A binder for this pentatricopeptide repeat-containing protein from Pentapetalae has to cover a largely helical patch of leucine, alanine and phenylalanine while accommodating the polar and charged side chains around it. Burying the nonpolar surface is useful only if those neighbors keep their water or find new partners.

The target sequence is: MSRADSHCTPHAAAYALLVHGFCRNGFVLEALKVLRAMVGADMAPAADSRTRVYRSLLREARIGEAKELDAALRCVGDGGEGFGKVVNLLDRMIGNWVK

The starting binder, an 87-residue minibinder, is: RRRLRRRRRKMLKALFPIMLREMRRQIEASIRSSAAAAAASGGGGSGASEAEIQRMVESQMRSVQRAFELVLESLEEEEEEEEEEEQ

A model of the two together, with the target as the first chain:
């Protein structure tokens, strides 16, 4: 018997905590993957998570990507538009991350 | 470089238990802070018992673990797709 409170889908707060922890420890790629999972599950990242990823991307000298992602994330959740755009952007960023 | 990605994934797996301990402390502090704020806002609202706080902490820890597993699966899928290179 599995644990009674076992769930297949993580809560938004869990994703946010991972974003923050990964950013704090310098794992920006992993933070982007967490954001990708959030947005793919129709969860809009909170402003605090957006800011931490933005600053982490700036720290990696990915200024254009930071601005582009932040702008796209701010549009998420308004009438359901923007999720696909953010997913495509994150997939591109993640796929090109190897420097 | 593919070698750097595999090494990075191994480092993440080794560091994750340490991150979980830190996250547990942060989760507990956040839950206690939210409970205190709700009690203050409600002017004597129900305070969460210690058992309730620990239950919420454990639930959140499971959710964090699950989210991390999803991230790891994504990294493994990328490595499998790229390991087709022969060098």
């Amino acid at each position: 018997m599995s644990r009674a409170d076992s769930h297949c889908t993580p809560h938004a707060a869990a994703y946010a905590l991972l974003v923050h922890g990964f950013c704090r420890n310098g794992f920006v790629l992993e933070a982007l993957k967490v954001l990708r999972a959030m947005v793919g599950a129709d969860m809009a990242p909170a402003a605090d998570s957006r800011t931490r990823v933005y600053r982490s991307l700036l720290r990696e000298a990915r200024i254009g990507e930071a601005k582009e992602l932040d702008a796209a994330l701010r549009c998420v959740g308004d009438g359901g538009e923007g999720f696909g755009k953010v997913v495509n952007l994150l997939d591109r960023m993640i796929g090109n991350w190897v420097k | 470089r593919r070698r750097l990605r595999r090494r990075r994934r191994k480092m993440l797996k080794a560091l994750f238990p340490i991150m979980l301990r830190e996250m547990r402390r942060q989760i507990e502090a956040s839950i206690r802070s939210s409970a205190a704020a709700a009690a203050a806002s409600g002017g004597g609202g129900s305070g969460a018992s210690e058992a309730e706080i620990q239950r919420m902490v454990e639930s959140q820890m499971r959710s964090v673990q699950r989210a991390f597993e999803l991230v790891l699966e994504s990294l493994e899928e990328e490595e499998e797709e790229e390991e087709e290179e022969e060098q």

All structures and effects described here come from calculation, with no experimental measurement behind them.

The binder presents two helices. On the first, Leu12, Leu15, Met19, Met23 and Ile27 follow the target surface from Phe27 across Phe22 to Leu17, and Arg8 pairs with target Glu30. The second runs from target Pro10 and His11 to Lys33, which forms a salt bridge with binder Glu78. Every replacement below is in the binder, and each variant is compared with the parent sequence, meaning the best design up to that point.

Arg5→Met, in the first helix, leaves predicted affinity about the same. The arginine lies against target Val98, whereas the methionine only grazes target Leu29. That peripheral contact seems to contribute little at this stage, and the parent sequence stays.

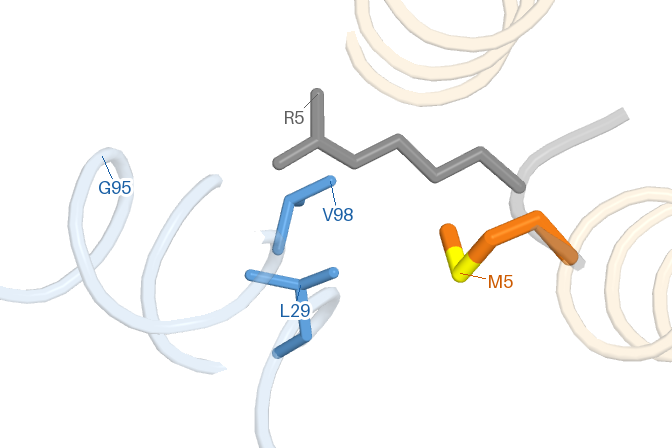
Arg5→Met near target Leu29, Gly95 and Val98, with the old side chain in gray, the new one in orange and target residues in blue. Each close-up shows one of several predicted models, with close polar atoms joined by dashes; a bond that most other predictions lack is treated as absent in the text.

With Ser63→Thr and Leu70→Met in the second helix, predicted affinity is higher. Ser63 hydrogen-bonds to the backbone of target His11; threonine also bonds to that residue and adds packing against it and Ala14, plausibly through its extra methyl group. Position 70 moves from target Pro10 to Ala37. Either change could be responsible, and both enter the parent sequence.

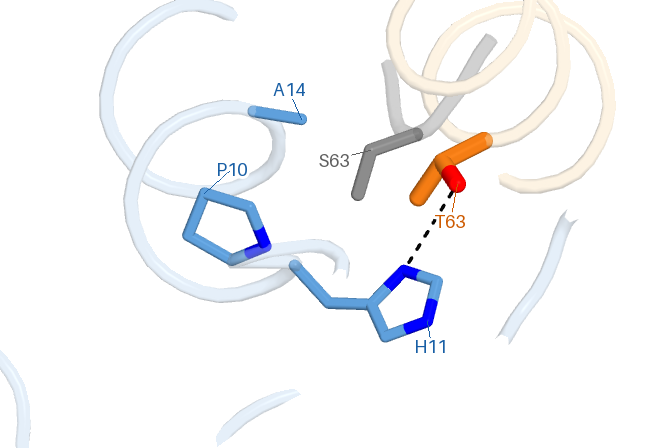
Ser63→Thr beside target Pro10, His11 and Ala14.

Leu12→Gln together with Leu75→Phe is strongly disfavored by the calculation. Leu12 rests on target Phe22, Phe27 and Glu30, while Leu75 has only glancing contacts around Glu30. The variant yields no reliable bound structure. A polar amide against aromatic rings is a possible cause, but this pair cannot separate the two effects, and neither replacement is kept.

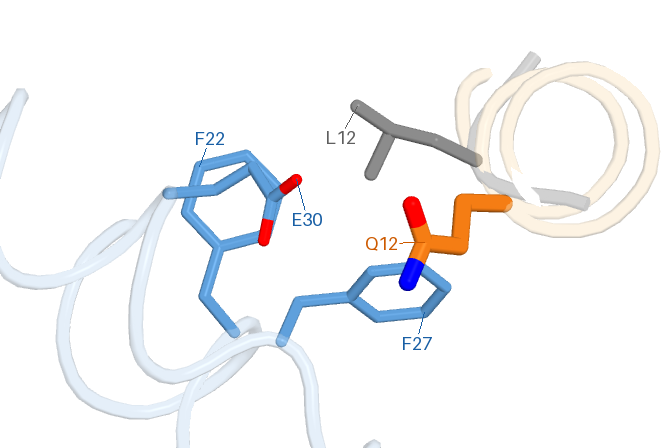
Leu12→Gln, superimposed on the parent pose, with target Phe22, Phe27 and Glu30.

Predicted affinity decreases with Ile27→Leu, Leu75→Phe and Glu78→Arg. Phe75 reaches target Lys33, but the charge reversal at 78 gives up the salt bridge to that lysine and puts arginine near target Arg36. Leu27 loosens its hold on target Leu17, and binder Thr63 loses its hydrogen bond. Repulsion may well contribute, although it is not isolated. The variant is dropped.

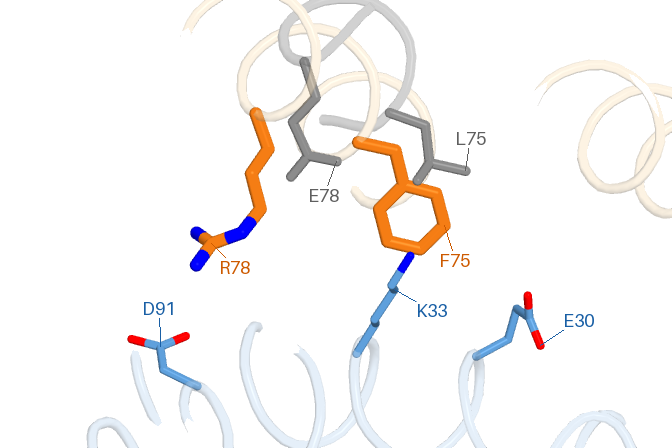
Leu75→Phe and Glu78→Arg with target Glu30, Lys33 and Asp91, the old binder superimposed on the new pose.

For Met19→Ile with Val64→Ile, computed binding goes down sharply. In the parent sequence, which is retained, Met19 lies across target Gly21 and Phe22, and Val64 meets the small Ala14. No dependable pose emerges for the variant. Both replacements are nonpolar, so shape is the likelier problem: branching at 19 or added bulk at 64 may fit poorly.

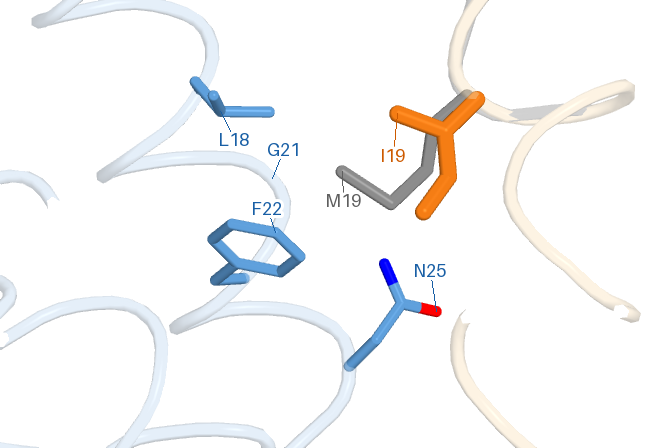
Met19→Ile, overlaid on the parent pose, near target Leu18, Gly21, Phe22 and Asn25.

Met23→Ile, made alone in the first helix, is favored by the calculation and is carried forward. Both side chains contact target Leu17 and Leu18, so a change of partners does not explain the gain. The more compact isoleucine may fit these leucines better, or give up less freedom of movement on binding.

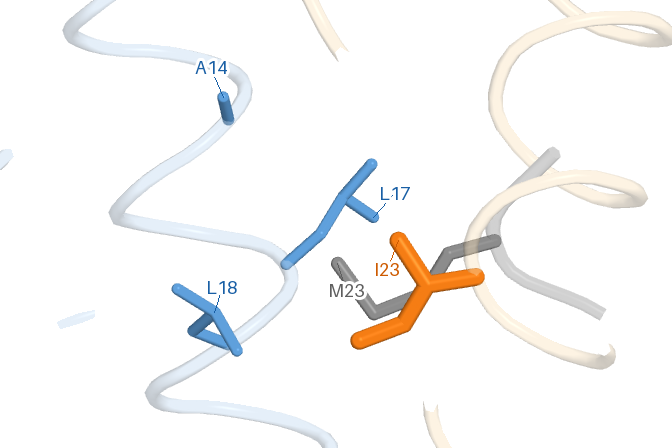
Met23→Ile facing target Ala14, Leu17 and Leu18.

The pair Thr63→Val and Val64→Trp gives a much lower predicted affinity and is discarded. Valine resembles threonine in shape but lacks the hydroxyl to bond with target His11. Tryptophan places a large ring where Val64 fits against target Ala14 and Leu18. The complex cannot be modelled with confidence, so lost bonding and crowding both remain conjectures.

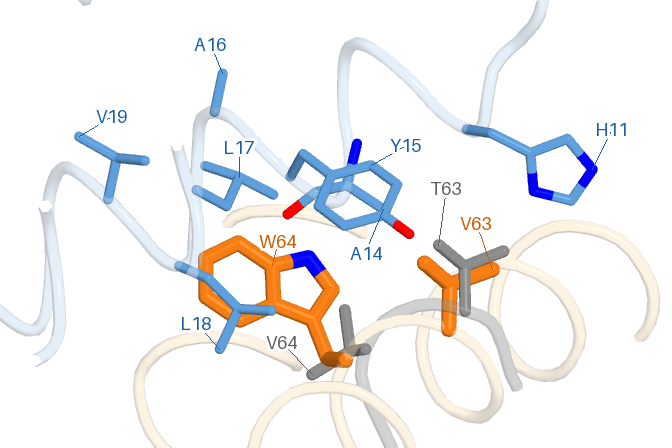
Thr63→Val and Val64→Trp, placed on the parent pose, with target residues including His11, Ala14, Tyr15 and Leu18.

When Leu12→Tyr, Thr63→Arg and Leu75→Gln are combined, predicted affinity is lower. The binder adopts a different pose. Tyr12 leaves the target phenylalanines for Leu17 and Leu18, bonding to the Leu17 backbone. Arg63 leaves target His11 to pair with Glu30, close to the like-charged Lys33, and Gln75 finds no lasting partner. The new polar contacts apparently do not make up for the old arrangement, which is kept.

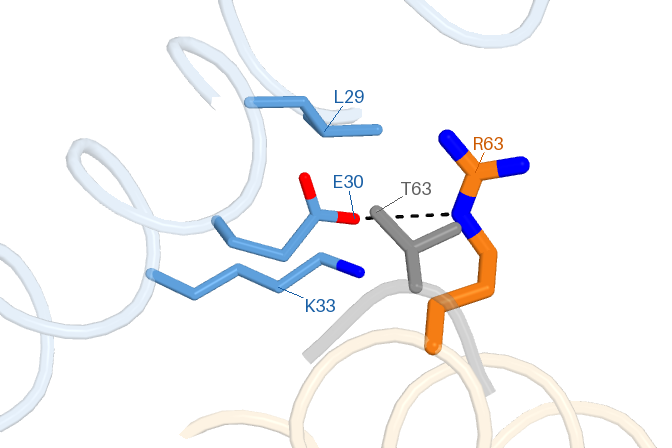
Thr63→Arg with target Leu29, Glu30 and Lys33, the old binder overlaid on the new pose.

With Leu12→Gln on its own, computed binding falls steeply. Glutamine still touches target Phe27 and gains a hydrogen bond to Glu30, but it no longer covers Phe22. Binder Arg8 also slips off target Phe27, and Leu15 off Asn25. An added hydrogen bond appears to be poor compensation for nonpolar packing here, so leucine stays.

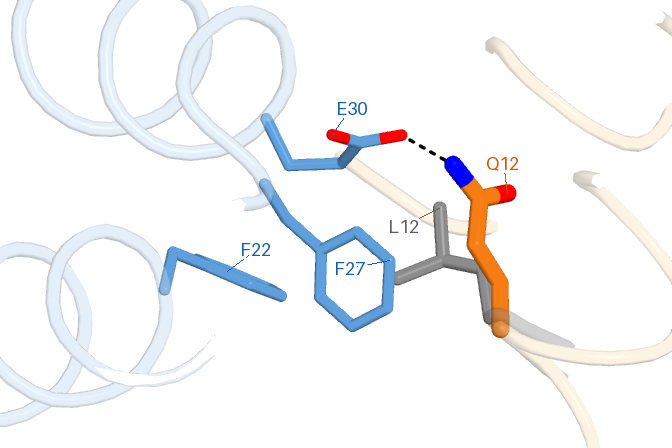
Leu12→Gln among target Phe22, Phe27 and Glu30.

Leu12→Ala is disfavored by the calculation. Alanine keeps contact with target Phe27 and Glu30 but falls short of Phe22, and it is not adopted. The penalty is smaller than for glutamine, which suggests two separate costs: uncovering Phe22, and bringing a polar group into this aromatic patch.

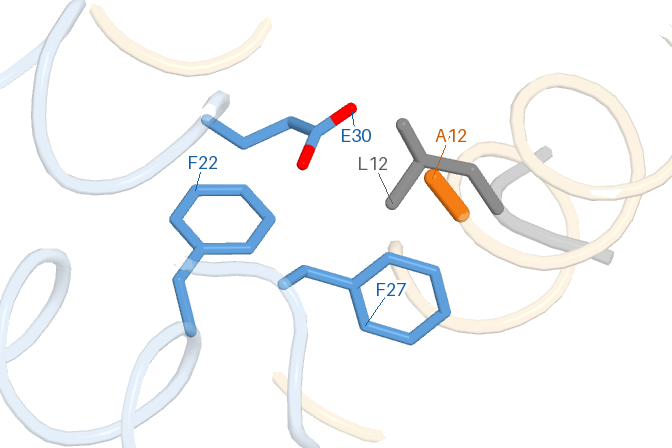
Leu12→Ala beside target Phe22, Phe27 and Glu30.

Computed binding goes down with Arg8→Gln, Gln26→Arg and Thr63→Ser. Gln8 cannot form the salt bridge to target Glu30, which binder Arg5 takes over. Arg26 sits near the positive target Arg24, and Ser63 loses both the bond to target His11 and most of threonine's packing. Each is a credible liability, and the parent sequence is unchanged.

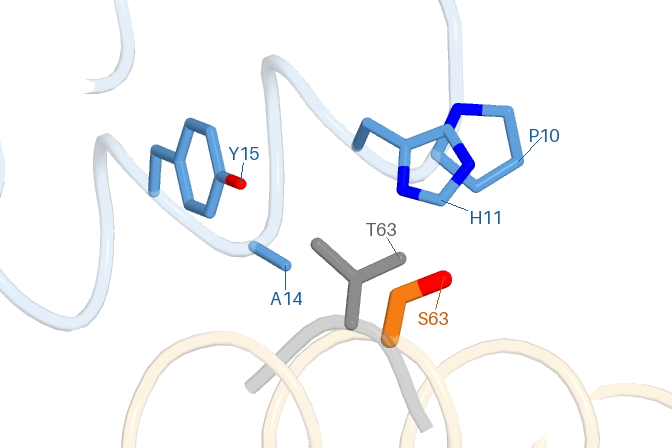
Thr63→Ser near target Pro10, His11, Ala14 and Tyr15.

Predicted affinity increases with Met11→Arg, Val57→Ile and Leu75→Met, and all three are retained. The flexible Met75 settles against target Glu30, which leucine only brushes. Arg11, like the methionine before it, skims target Phe27, and position 57 remains out of steady contact. Binder Arg8 gains a hydrogen bond to the target Gly26 backbone, while Leu12 and Thr63 each shed some packing. No single replacement can be credited.

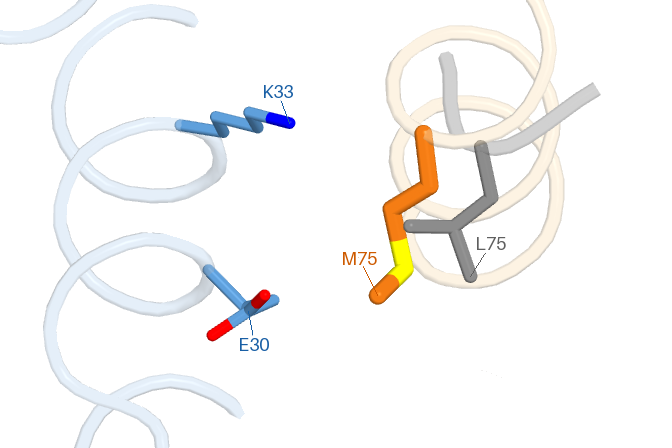
Leu75→Met next to target Glu30 and Lys33.

The calculation favors Ile18→Arg, Phe68→Tyr and Leu72→Ile, which give the new parent sequence. The replaced residues' own contacts do not explain why: positions 18 and 72 have no stable target partner, and Tyr68 touches target Phe22 less than phenylalanine does. The effect may be indirect, since binder Arg11, Thr63 and Glu78 now pack against target Phe27, His11 and Val98, respectively.

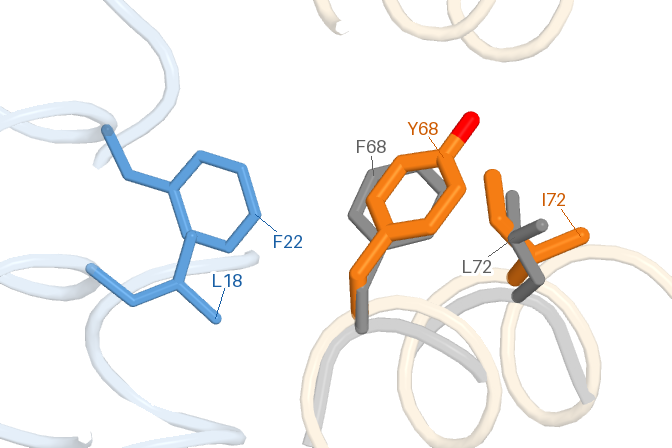
Phe68→Tyr and Leu72→Ile, with target Leu18 and Phe22.

Ser49→Thr makes no appreciable difference to predicted affinity and is not taken up. It lies in a binder loop, where neither side chain has a lasting target contact. A salt bridge appears between binder Glu22 and target Arg24, without any evident benefit.

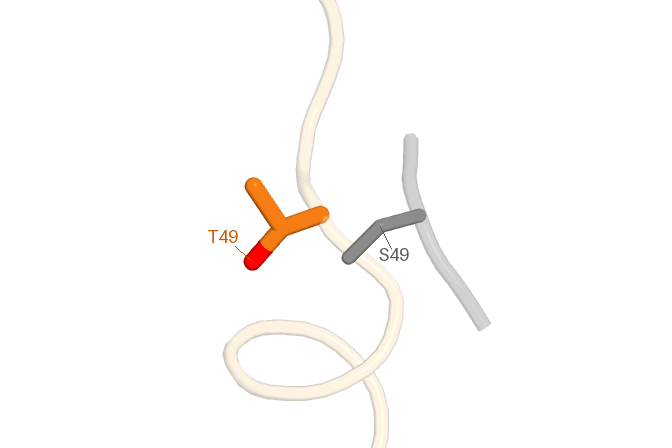
Ser49→Thr, with no target residue near enough to be shown.

With Arg5→Lys, Phe16→Trp and Ala67→Gly, computed binding holds roughly steady. Lysine reproduces arginine's packing and backbone hydrogen bond at target Val98. Trp16 makes firmer contact with target Leu18, while Gly67 lacks the methyl group that rests on target Tyr15. Gains and losses may cancel, and the parent sequence stands.

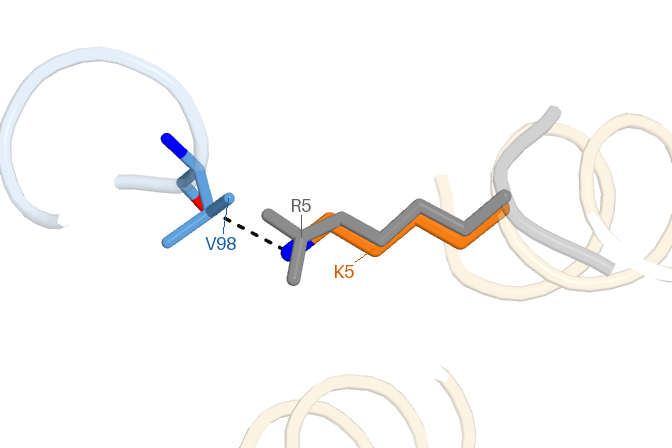
Arg5→Lys beside target Val98.

Predicted affinity is far lower for Met75→Arg. Methionine lies against target Glu30; arginine instead lies along Lys33 and forms no salt bridge with the glutamate. The pose shifts, and binder Arg5 and Arg8 lose their backbone hydrogen bonds to target Val98 and Gly26. A long positive side chain beside a lysine is a plausible trigger, and methionine is kept.

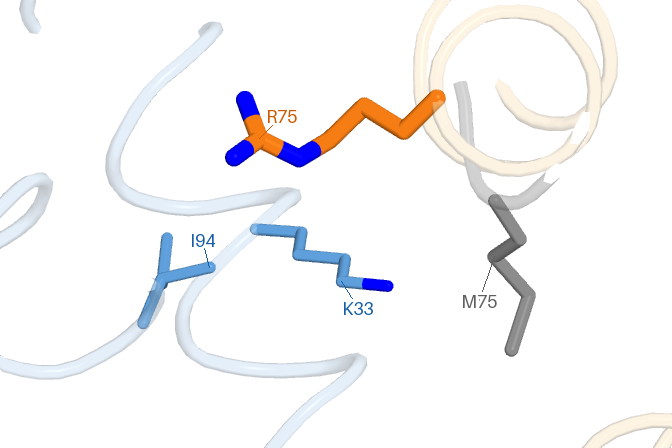
Met75→Arg with target Lys33 and Ile94, the old binder superimposed on the new pose.

Leu15→Lys, Ile27→Val and Met56→Gln leave predicted affinity essentially level. Lys15 has a looser hold on target Asn25 and Phe27, though binder Met19 picks up Asn25. Val27 still reaches target Leu17, and position 56 stays off the interface. These positions seem tolerant, at least in combination, but the replacements are not carried forward.

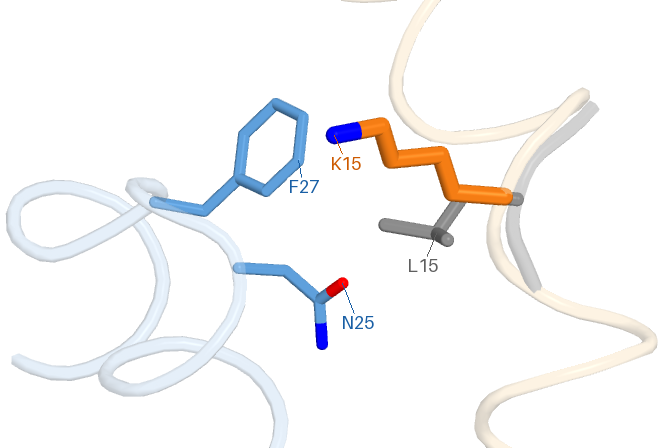
Leu15→Lys near target Asn25 and Phe27.

Arg1→Met, Arg8→Glu and Gln60→Met are heavily disfavored by the calculation. Glu8 loses the salt bridge to target Glu30, the bond to the Gly26 backbone and most contact with Phe27. Binder Arg5 leaves its bond to target Val98 and pairs with Glu30. Met60 moves from target Pro10 to Ala13 and Ala14, and the terminal position 1 remains marginal. The charge reversal is the leading suspect, though it is not tested alone.

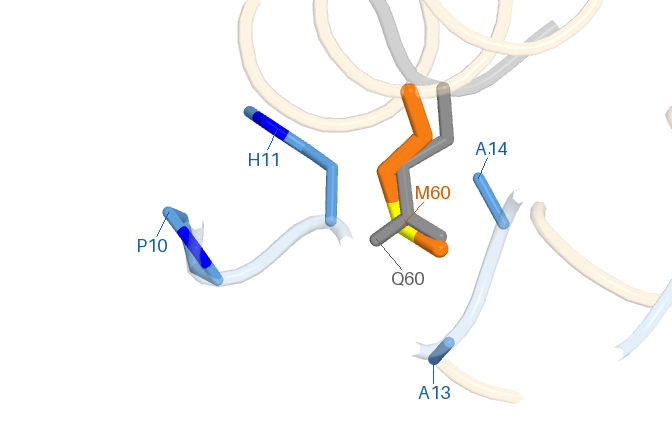
Gln60→Met with target Pro10, His11, Ala13 and Ala14.

The best design overall is the parent sequence produced by Ile18→Arg, Phe68→Tyr and Leu72→Ile, which also carries Ser63→Thr, Leu70→Met, Met23→Ile, Met11→Arg, Val57→Ile and Leu75→Met. Its predicted affinity is much higher than that of the starting binder, and its interface is modelled with confidence.

Its sequence is: RRRLRRRRRKRLKALFPRMLREIRRQIEASIRSSAAAAAASGGGGSGASEAEIQRMIESQMRTVQRAYEMVIESMEEEEEEEEEEEQ

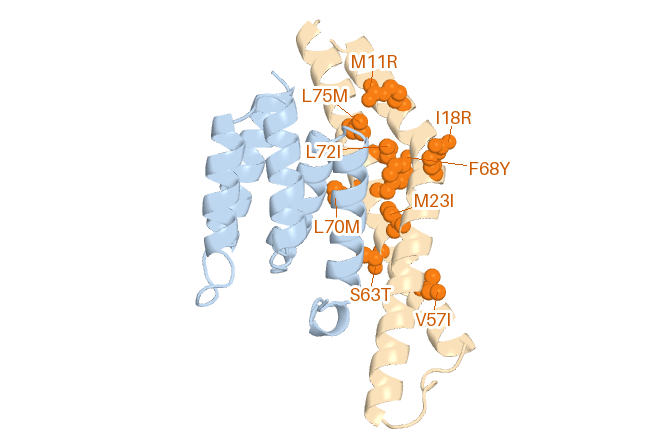
The whole final complex, with the target in pale blue, the binder in pale orange and side chains that differ from the start as orange spheres.

For this target, the predictions favor closely fitted nonpolar side chains along the middle of the site. The clearest cases are leucine at binder position 12, covering target Phe22 and Phe27, and isoleucine at 23, against target Leu17 and Leu18. Evidence from combined replacements also supports keeping Met19 over target Gly21 and Phe22, and the small Val64 against target Ala14 and Leu18.

At the margins, the calculations favor complementary polar groups, although these too are tested only in combination: binder Arg8 for target Glu30 and the Gly26 backbone, Thr63 for target His11, and Glu78 for target Lys33. An uncharged, flexible methionine suits binder position 75, while positions 5, 15 and 49 appear more forgiving. The predictions argue against a polar or shortened side chain at 12, arginine at 75 and, less certainly, extra bulk at 64 or charge reversal at 8 or 78.